The target was a YokE-like PH domain-containing protein from Clostridia, and the sequence used may represent a single domain of it.

Target sequence: MAIKIYTENFPEKIMEKLFSNHVISQKDDILAVYVNTFLGHINDACIITPEKIIQWINKRNAVERKVLSFKKIKDITYEEKGLYGYINYHLSTKKTFVIKLNRQDGEKFYNLSRETWEKSEE

Starting antibody Fv: VH: DVQLQESGPGLVKPSQSLSLTCTVTGYSDISNADQNWIRQFPGNKLEWMGYIDESGDTDYNPSLKSRISITRDTSKNQFFLQLNSVTTEDTATYYCAITIEYSQYWGQGTLVTVSA VL: DIVLTQSPTIMSVSPGEKVTLTCSASSSSEDGTMYWYQQKPGSSPKVWIYSTSNLMSGVPARFSGSGSGTSYSLTISSMEAEDAASYFCLQDDLGLWTFGGGTKLELK

Backbone model:
Amino acid sequence: MAIKIYTENFPEKIMEKLFSNHVISQKDDILAVYVNTFLGHINDACIITPEKIIQWINKRNAVERKVLSFKKIKDITYEEKGLYGYINYHLSTKKTFVIKLNRQDGEKFYNLSRETWEKSEE
Amino acid sequence: DVQLQESGPGLVKPSQSLSLTCTVTGYSDISNADQNWIRQFPGNKLEWMGYIDESGDTDYNPSLKSRISITRDTSKNQFFLQLNSVTTEDTATYYCAITIEYSQYWGQGTLVTVSA
Amino acid sequence: DIVLTQSPTIMSVSPGEKVTLTCSASSSSEDGTMYWYQQKPGSSPKVWIYSTSNLMSGVPARFSGSGSGTSYSLTISSMEAEDAASYFCLQDDLGLWTFGGGTKLELK
């Protein structure tokens, strides 16, 4: 598997795949893209916009698009365990939305998520 | 578990079209996988031919793009290769493959000979 | 367009010896990701090593992969009879695959 995070110079092929699968639309302002691929197949993705986080799961028995509005987030925490970083989006409903990233890129994506969320609350 | 099987004519005449079917079993819906065709020439060289992805979009090897078409029928869990205007240089073993999650599954391959 | 060169085309190795197979890319790609395939006679190719250095499930620990830029290798620390096969490198560039020409590894 190949994990990539883009904050600029988004590859056209990645963005075209996300658009064609209705993960993003032209009205979305894209701040960051996380993709997890295997032989070019996107298994999952996460997108940061000014207003929301979009998660896409594209796996054998699960194709799912989840949208998490920053308005519903109470806190964002980050922890590292083994080879992975975990970003925990704590919701006002007491549920937690979790993104698992490789350890090297997890903190970068967490910081961007938190900075964007804090700005959205201003 | 997941099995792929190529089917189609083993002998095709030059200038005609080569048409192959890949049938997938042990997997409920190929529409969320990338579906690929690969061929292996005499002498063992491998060539990626193209794919159709989960959204139905295709991409092809630039060397083939003028004469290749990949399509699918997800209701039958099948996908197809058409290669037009074949020559003897298209003689190869043709494989179908799917990529999903963190796995890749290949068929056994079918030899297609292009000969007068 | 990228070309992957594998040399030699055939390599004969005695049991227990260290094996190093090489794959050279004509250019480097920021978005390209390297894989290795193993193929035994009568069978289809199988992904053996993914993302340069990670072993697929079931691959013996005597295998390793390394490389960066334009130079990549697959190493077997101690050759065993079951390792005799053809090995292909592959670059995946956002869904576009390029195979190397392959090296046939034989037991001497």
């Amino acid at each position: 598997m190949a994990i990539k995070i883009y904050t600029e110079n988004f590859p056209e092929k990645i963005m075209e795949k996300l658009f064609s699968n209705h993960v993003i639309s032209q009205k979305d302002d894209i701040l960051a893209v996380y993709v997890n691929t295997f032989l070019g197949h996107i298994n999952d993705a996460c997108i940061i916009t000014p207003e929301k986080i979009i998660q896409w799961i594209n796996k054998r028995n699960a194709v799912e698009r989840k949208v998490l509005s920053f308005k519903k987030i109470k806190d964002i925490t980050y922890e590292e365990k083994g080879l992975y970083g975990y970003i925990n989006y704590h919701l006002s409903t007491k549920k937690t939305f979790v993104i698992k990233l490789n350890r090297q890129d997890g903190e970068k994506f967490y910081n961007l998520s938190r900075e964007t969320w804090e700005k959205s609350e201003e | 578990d997941v099995q792929l099987q190529e089917s189609g004519p083993g002998l095709v005449k030059p200038s005609q079209s080569l048409s192959l079917t890949c049938t997938v079993t042990g997997y409920s819906d190929i529409s969320n996988a990338d579906q690929n065709w690969i061929r292996q020439f005499p002498g063992n060289k491998l060539e990626w031919m193209g794919y159709i992805d989960e959204s139905g979009d295709t991409d092809y090897n630039p060397s083939l793009k003028s004469r290749i078409s990949i399509t699918r029928d997800t209701s039958k869990n099948q996908f197809f290769l058409q290669l037009n205007s074949v020559t003897t240089e298209d003689t190869a073993t043709y494989y179908c493959a799917i990529t999903i999650e963190y796995s890749q599954y290949w068929g056994q391959g079918t030899l297609v000979t292009v000969s007068a | 367009d990228i070309v992957l060169t594998q040399s030699p085309t055939i390599m004969s190795v005695s049991p227990g010896e260290k094996v190093t197979l090489t794959c050279s890319a004509s250019s480097s790609s920021e978005d390209g990701t390297m894989y290795w395939y193993q193929q035994k006679p009568g069978s289809s190719p199988k992904v053996w090593i993914y993302s340069t250095s990670n072993l697929m499930s079931g691959v013996p620990a005597r295998f390793s992969g390394s490389g960066s830029g334009t130079s990549y290798s697959l190493t077997i620390s101690s050759m065993e009879a079951e390792d005799a096969a053809s090995y292909f490198c592959l670059q995946d560039d956002l869904g576009l695959w390029t195979f190397g020409g392959g090296t046939k590894l034989e037991l001497k």

The site centred on F38, L39, G40, H41 and N43. Around them lay a helical face bearing K13, K17, S20 and N21, the segment from N58 to V63, and the N-terminal residues M1 to Y6. Antibody residues are marked heavy or light and numbered sequentially along each chain, while unmarked residues belong to the target. Nothing was measured, and all structures and binding outcomes were computed predictions.

The first variant combined light Y35W and light L94V. Light Y35 lay against F38 and L39 and hydrogen-bonded to the L39 backbone, while light L94 touched K13 and I14. When these mutations were introduced, predicted binding loosened. The valine additionally reached K17, but the tryptophan kept only the packing. Losing the backbone bond with nothing to replace it may have been the cost.

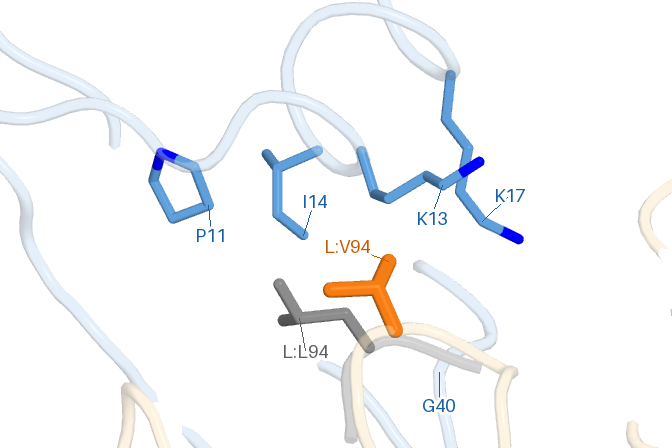
Light L94V near K13, I14 and K17, with the old side chain gray, the new one orange and target residues blue. These views use one predicted model apiece and draw its polar contacts as dashes; the text follows the consensus of the predictions, so the two can differ.

Heavy D59E, heavy E101G and light W97F altered, respectively, a salt bridge to K13, contacts with N43, K59 and R60, and a ring that touched and hydrogen-bonded to L39. With these in place, the target was predicted to be held about equally tightly. Glutamate preserved the bridge, glycine the main-chain bond to N43, and phenylalanine the L39 packing, which perhaps made the lost side-chain bonds tolerable.

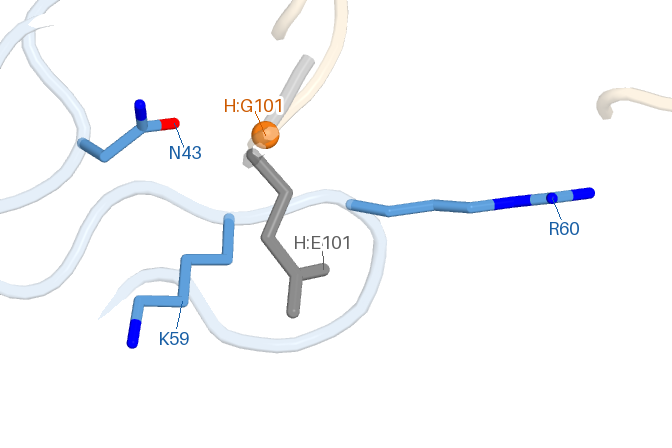
Heavy E101G beside N43, K59 and R60.

Heavy E54Y replaced a hydrogen-bond partner of N21 and N58, and heavy I100G removed a side chain resting on K59 and R60. The computed effect, judged against the baseline (the best design so far), was neutral. The tyrosine settled against N21, H41 and W56, possibly offsetting the packing that glycine gave up.

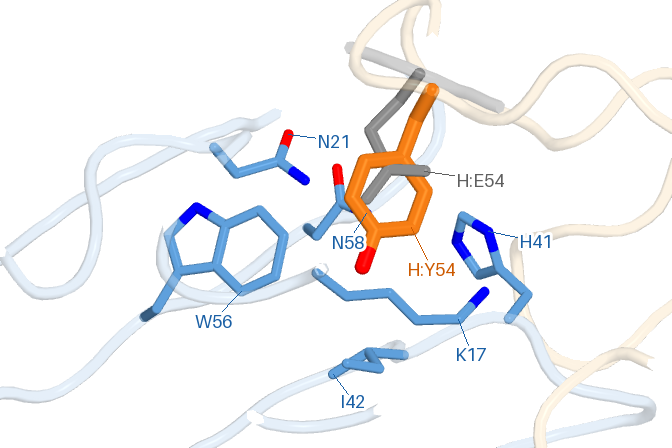
Heavy E54Y among N21, H41, W56 and N58.

The next variant carried heavy A33H, light Y35L and light L96D. Heavy A33 had only grazed H41, as light L96 had K13, whereas light Y35 engaged F38 and L39. On their introduction, modelled binding stayed steady. The aspartate formed a salt bridge with K13, and the leucine retained the packing without the hydrogen bond. Heavy T99 now bonded to the L39 backbone, which may have compensated.

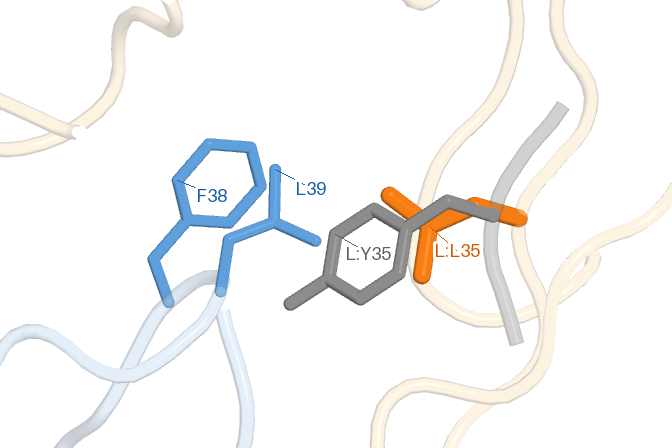
Light Y35L against F38 and L39.

Heavy Y27W and heavy D34S changed CDR-H1 residues that lay against R60 and H41, respectively. With this pair, the target was expected to be held more tightly, and the variant became the baseline. The tryptophan stayed on R60, the serine added a hydrogen bond to H41, and heavy Y51 gained one to K17. A broad ring plausibly suited the arginine and a small hydroxyl the histidine, although neither mutation was tested alone.

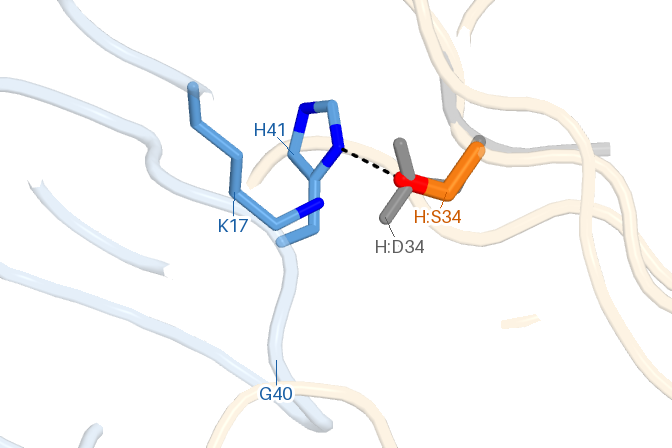
Heavy D34S near K17, G40 and H41.

Light D31S and light W97F replaced an aspartate bonded to K4 and Y6 and a tryptophan bonded to the L39 backbone. The predicted effect was a reduction in binding. The serine merely brushed K4, and the phenylalanine touched L39 without bonding to it. Because light W97F had been tolerated in other company, suspicion fell mainly on the loosened hold on the N-terminal strand.

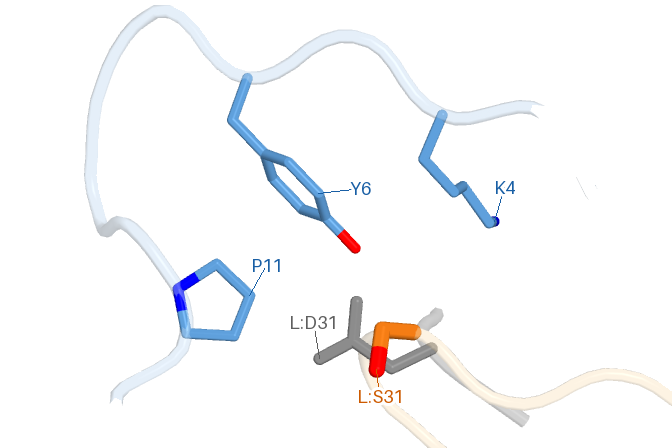
Light D31S beside K4, Y6 and P11.

Heavy D59Y and light D31Y exchanged acidic residues for rings, the former having paired with K13 and the latter with K4 and Y6. When both were introduced, computed binding weakened. The heavy-chain tyrosine leaned on K17 and the light-chain tyrosine on Y6 and P11, while heavy D53 lost its bridge to K17. Packing apparently did not repay the polar interactions surrendered.

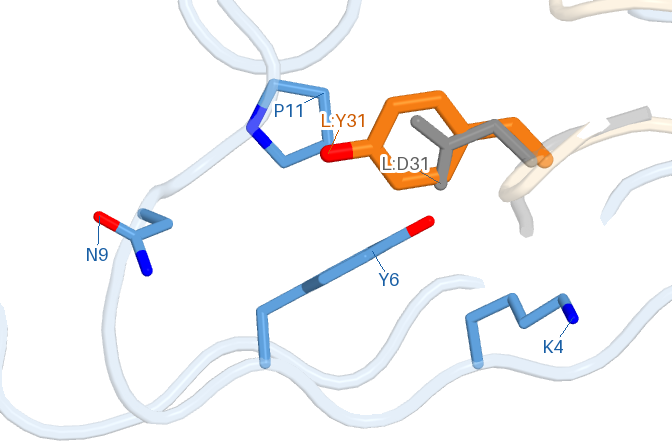
Light D31Y near K4, Y6, N9 and P11.

Heavy I100W, heavy Y102N and light L94Q followed. Heavy I100 touched R60, heavy Y102 met M1 and N43 and bonded to N36, and light L94 lay on P11, K13 and I14. With these mutations, the target was predicted to be held far more weakly. The antibody could not be placed reliably, so no contacts were available to explain the loss.

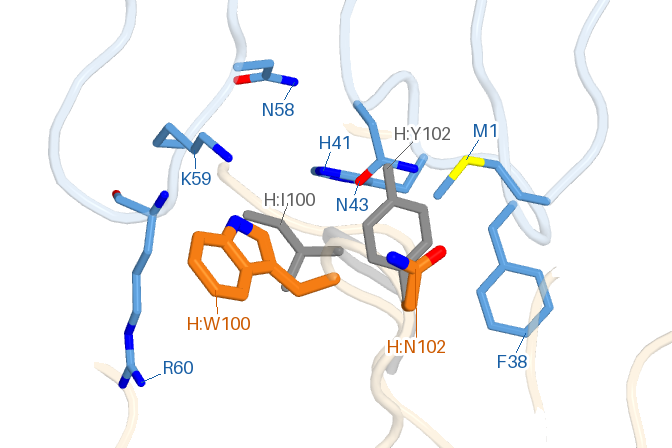
Heavy I100W and heavy Y102N with M1, N43, K59 and R60.

Heavy Y51W, heavy Y102E and light T33V changed, in turn, a hydrogen-bond partner of K17, the ring contacting M1, N36 and N43, and a neighbour of A2. The modelled effect was an improvement in binding, and all were carried forward. The tryptophan lay against G40 and H41, the glutamate kept only M1, and the valine remained on A2. K17 also switched its salt bridge from heavy D53 to heavy E54. Fuller coverage of the site's centre was a plausible cause, though not an isolated one.

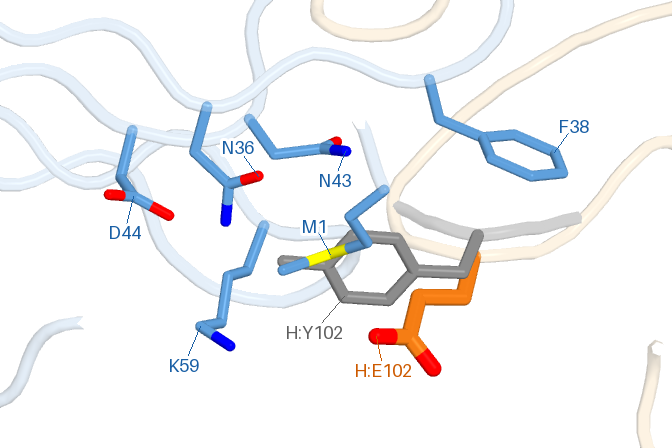
Heavy Y102E near M1, N36, F38 and N43.

Heavy N32D, light Y35F and light S51Y were made on this new baseline. Heavy N32 bonded to N58 and the K59 backbone and touched V63, while light Y35 and light S51 bonded to the backbones of L39 and M1. Once the mutations were introduced, predicted binding became much looser. All those bonds disappeared, although the new tyrosine reached M1, A2 and the T37 backbone. Neither an aspartate nor a phenylalanine side chain can ordinarily donate a hydrogen bond, which probably mattered opposite backbone carbonyls.

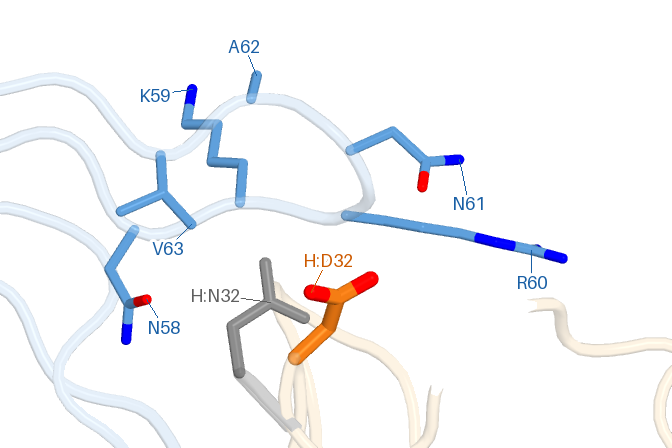
Heavy N32D beside N58, K59, R60 and V63.

Heavy I100H, light Y35P and light Y50Q came next. Heavy I100 contacted H41, K59 and R60, light Y35 engaged F38 and L39, and the framework residue light Y50 touched M1 and F38. In this variant, the target was expected to be held much more weakly. No dependable binding arrangement emerged, so disruption of the aromatic cover over F38, or of the backbone by proline, remained conjecture.

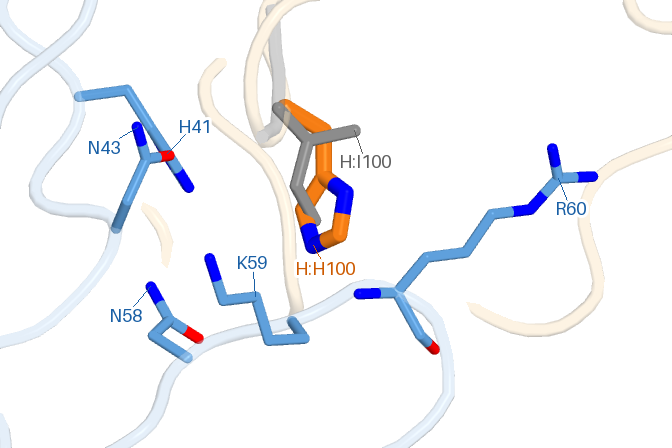
Heavy I100H with H41, K59 and R60.

Heavy N32D and light Y35F, at the contacts with N58, K59 and V63 and with F38 and L39, were then combined with heavy E101G, which removed a side chain reaching K59 and R60. The computed effect was a large reduction in binding. The aspartate made only glancing contacts, and the phenylalanine retained just L39. Since heavy E101G had earlier been tolerated, the recurring pair was the likelier cause, though its members could not be separated.

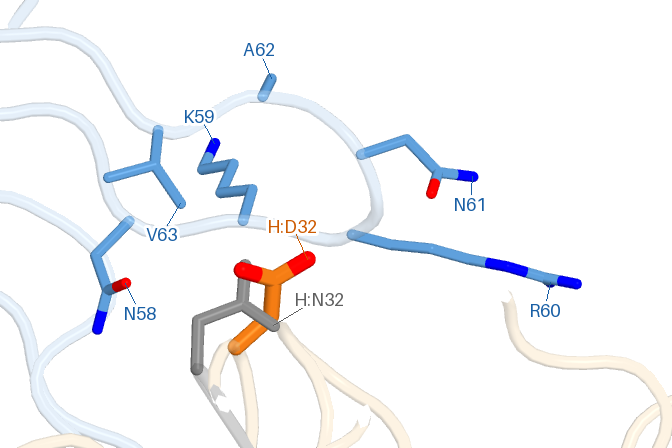
Heavy N32D along the segment from N58 to V63.

Another variant comprised heavy E54H, heavy D57S and heavy I100V. Heavy E54 bridged to K17 and contacted H41 and I42, heavy D57 skimmed S20, and heavy I100 lay on H41, K59 and R60. When these were introduced, predicted binding tightened, giving a new baseline. The histidine met V63, the serine stayed peripheral, and the valine kept the isoleucine's partners. Heavy D53 regained its K17 bridge and heavy N32 shifted its bonding to the R60 backbone, so the benefit may have been partly indirect.

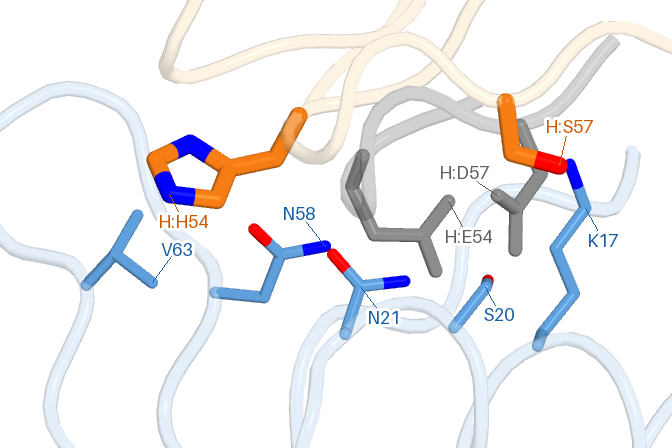
Heavy E54H and heavy D57S near K17, S20, N21 and V63, with the old binder superimposed on the new pose.

Heavy N32S, heavy W51Y and light W97I shrank residues that respectively contacted R60 and V63, covered K17, G40 and H41, and bonded to L39. With them, the target was modelled as held about as tightly as before. The serine kept the R60 backbone bond, suggesting that a neutral donor sufficed there. The isoleucine largely withdrew, perhaps balanced by the tyrosine's bonds to K17 and G40 and by light Y37 reaching L39.

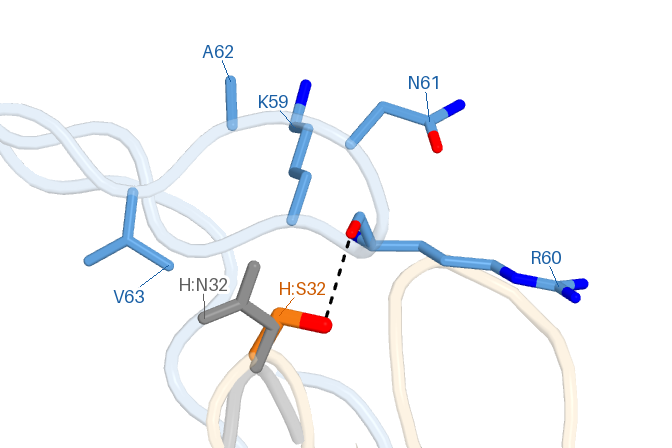
Heavy N32S beside R60, N61 and V63.

Heavy A33G and heavy S57D altered residues in faint contact, the first with H41 and the second with K17 and S20, while light Y50A removed a ring from F38. The predicted effect was neutral. The aspartate bridged to K17 and bonded to S20, but both it and heavy D59 sat near the like-charged E16. That repulsion and the diminished F38 contact may have cancelled the gains.

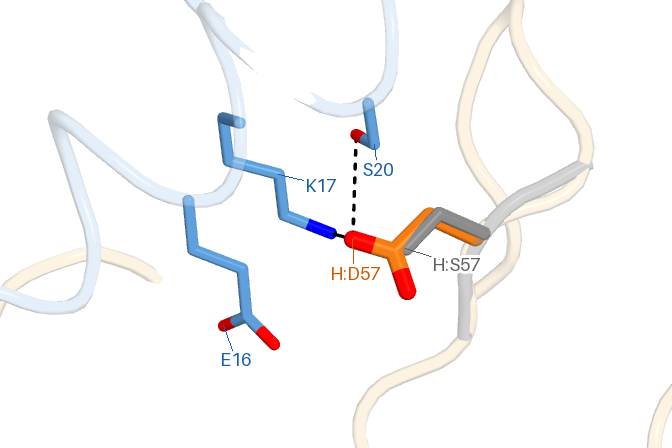
Heavy S57D near E16, K17 and S20.

Heavy E102L and heavy Y105T replaced a residue resting on M1 and one at the fringe of R60. When they were introduced, computed binding held steady. The leucine touched both M1 and F38, and the threonine had no lasting contact, suggesting that neither original side chain was essential.

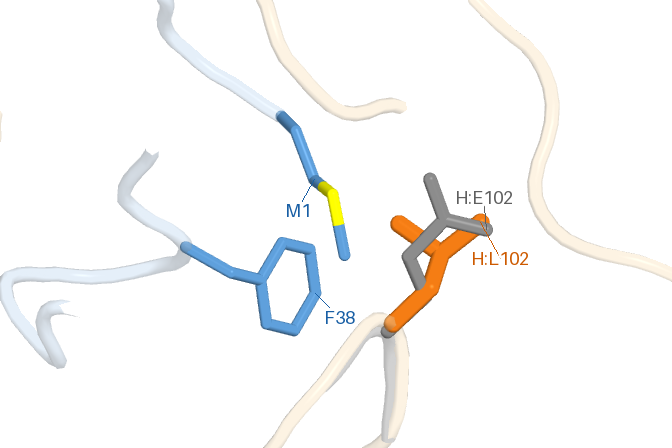
Heavy E102L against M1 and F38.

Heavy S103P and light G95P placed prolines in CDR-H3 and CDR-L3, at residues that scarcely met F38 and G40. With both, the target was predicted to be held far more weakly. The light-chain proline touched K13, while the heavy-chain proline made no stable contact. Heavy S34 lost its packing against H41, and heavy H54 moved from V63 to N21, W56 and N58, hinting that altered loop shapes had shifted the wider interface.

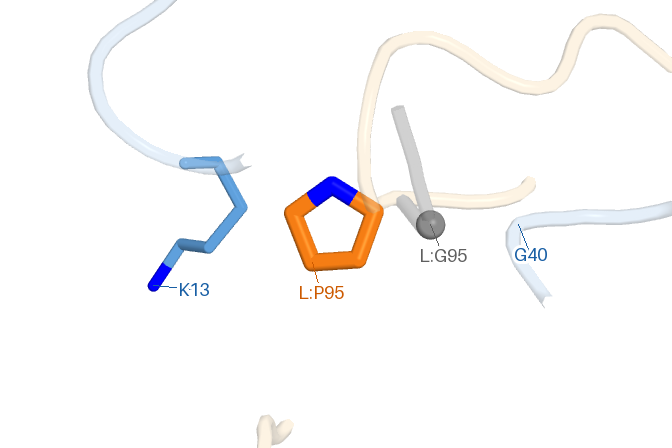
Light G95P near K13 and G40.

The best design overall therefore carried heavy Y27W, heavy D34S, heavy Y51W, heavy E54H, heavy D57S, heavy I100V, heavy Y102E and light T33V. It was predicted to bind far better than the starting antibody, and its interface was modelled with confidence.

Final sequence: VH: DVQLQESGPGLVKPSQSLSLTCTVTGWSDISNASQNWIRQFPGNKLEWMGWIDHSGSTDYNPSLKSRISITRDTSKNQFFLQLNSVTTEDTATYYCAITVEESQYWGQGTLVTVSA VL: DIVLTQSPTIMSVSPGEKVTLTCSASSSSEDGVMYWYQQKPGSSPKVWIYSTSNLMSGVPARFSGSGSGTSYSLTISSMEAEDAASYFCLQDDLGLWTFGGGTKLELK

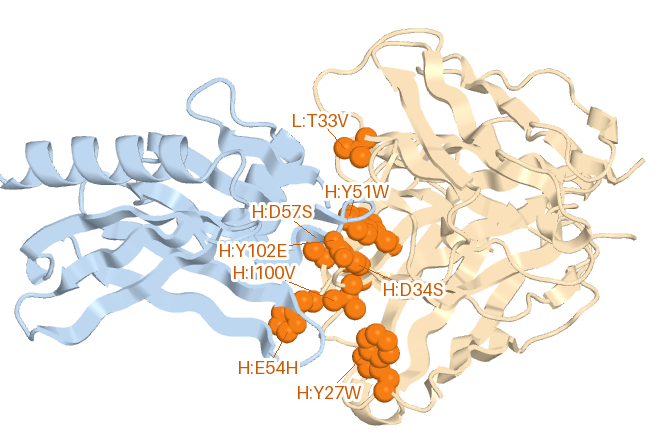
The final complex, with the target pale blue, the antibody pale orange and the side chains that differ from the start as orange spheres.

Taken together, the predictions favoured a binder that enclosed F38 and L39 while hydrogen-bonding to the adjacent backbone, a double role filled by light Y35 with support from the more replaceable light W97. They favoured a neutral donor at heavy 32 and an aspartate at light 31 facing Y6. Acidic residues at heavy 53 and heavy 59 complemented the lysine-bearing helix. The improved variants, whose mutations were only judged in groups, placed a small hydroxyl at heavy 34 and an aromatic ring at heavy 51 around G40 and H41, with tryptophan at heavy 27 and a compact aliphatic residue at heavy 100 against R60. Heavy 54, heavy 57 and heavy 102 accepted varied chemistry. The predictions disfavoured combinations that removed the light Y35 hydrogen bond without compensation, put aspartate at heavy 32, replaced light D31, set a ring at heavy 100, or introduced proline into the binding loops.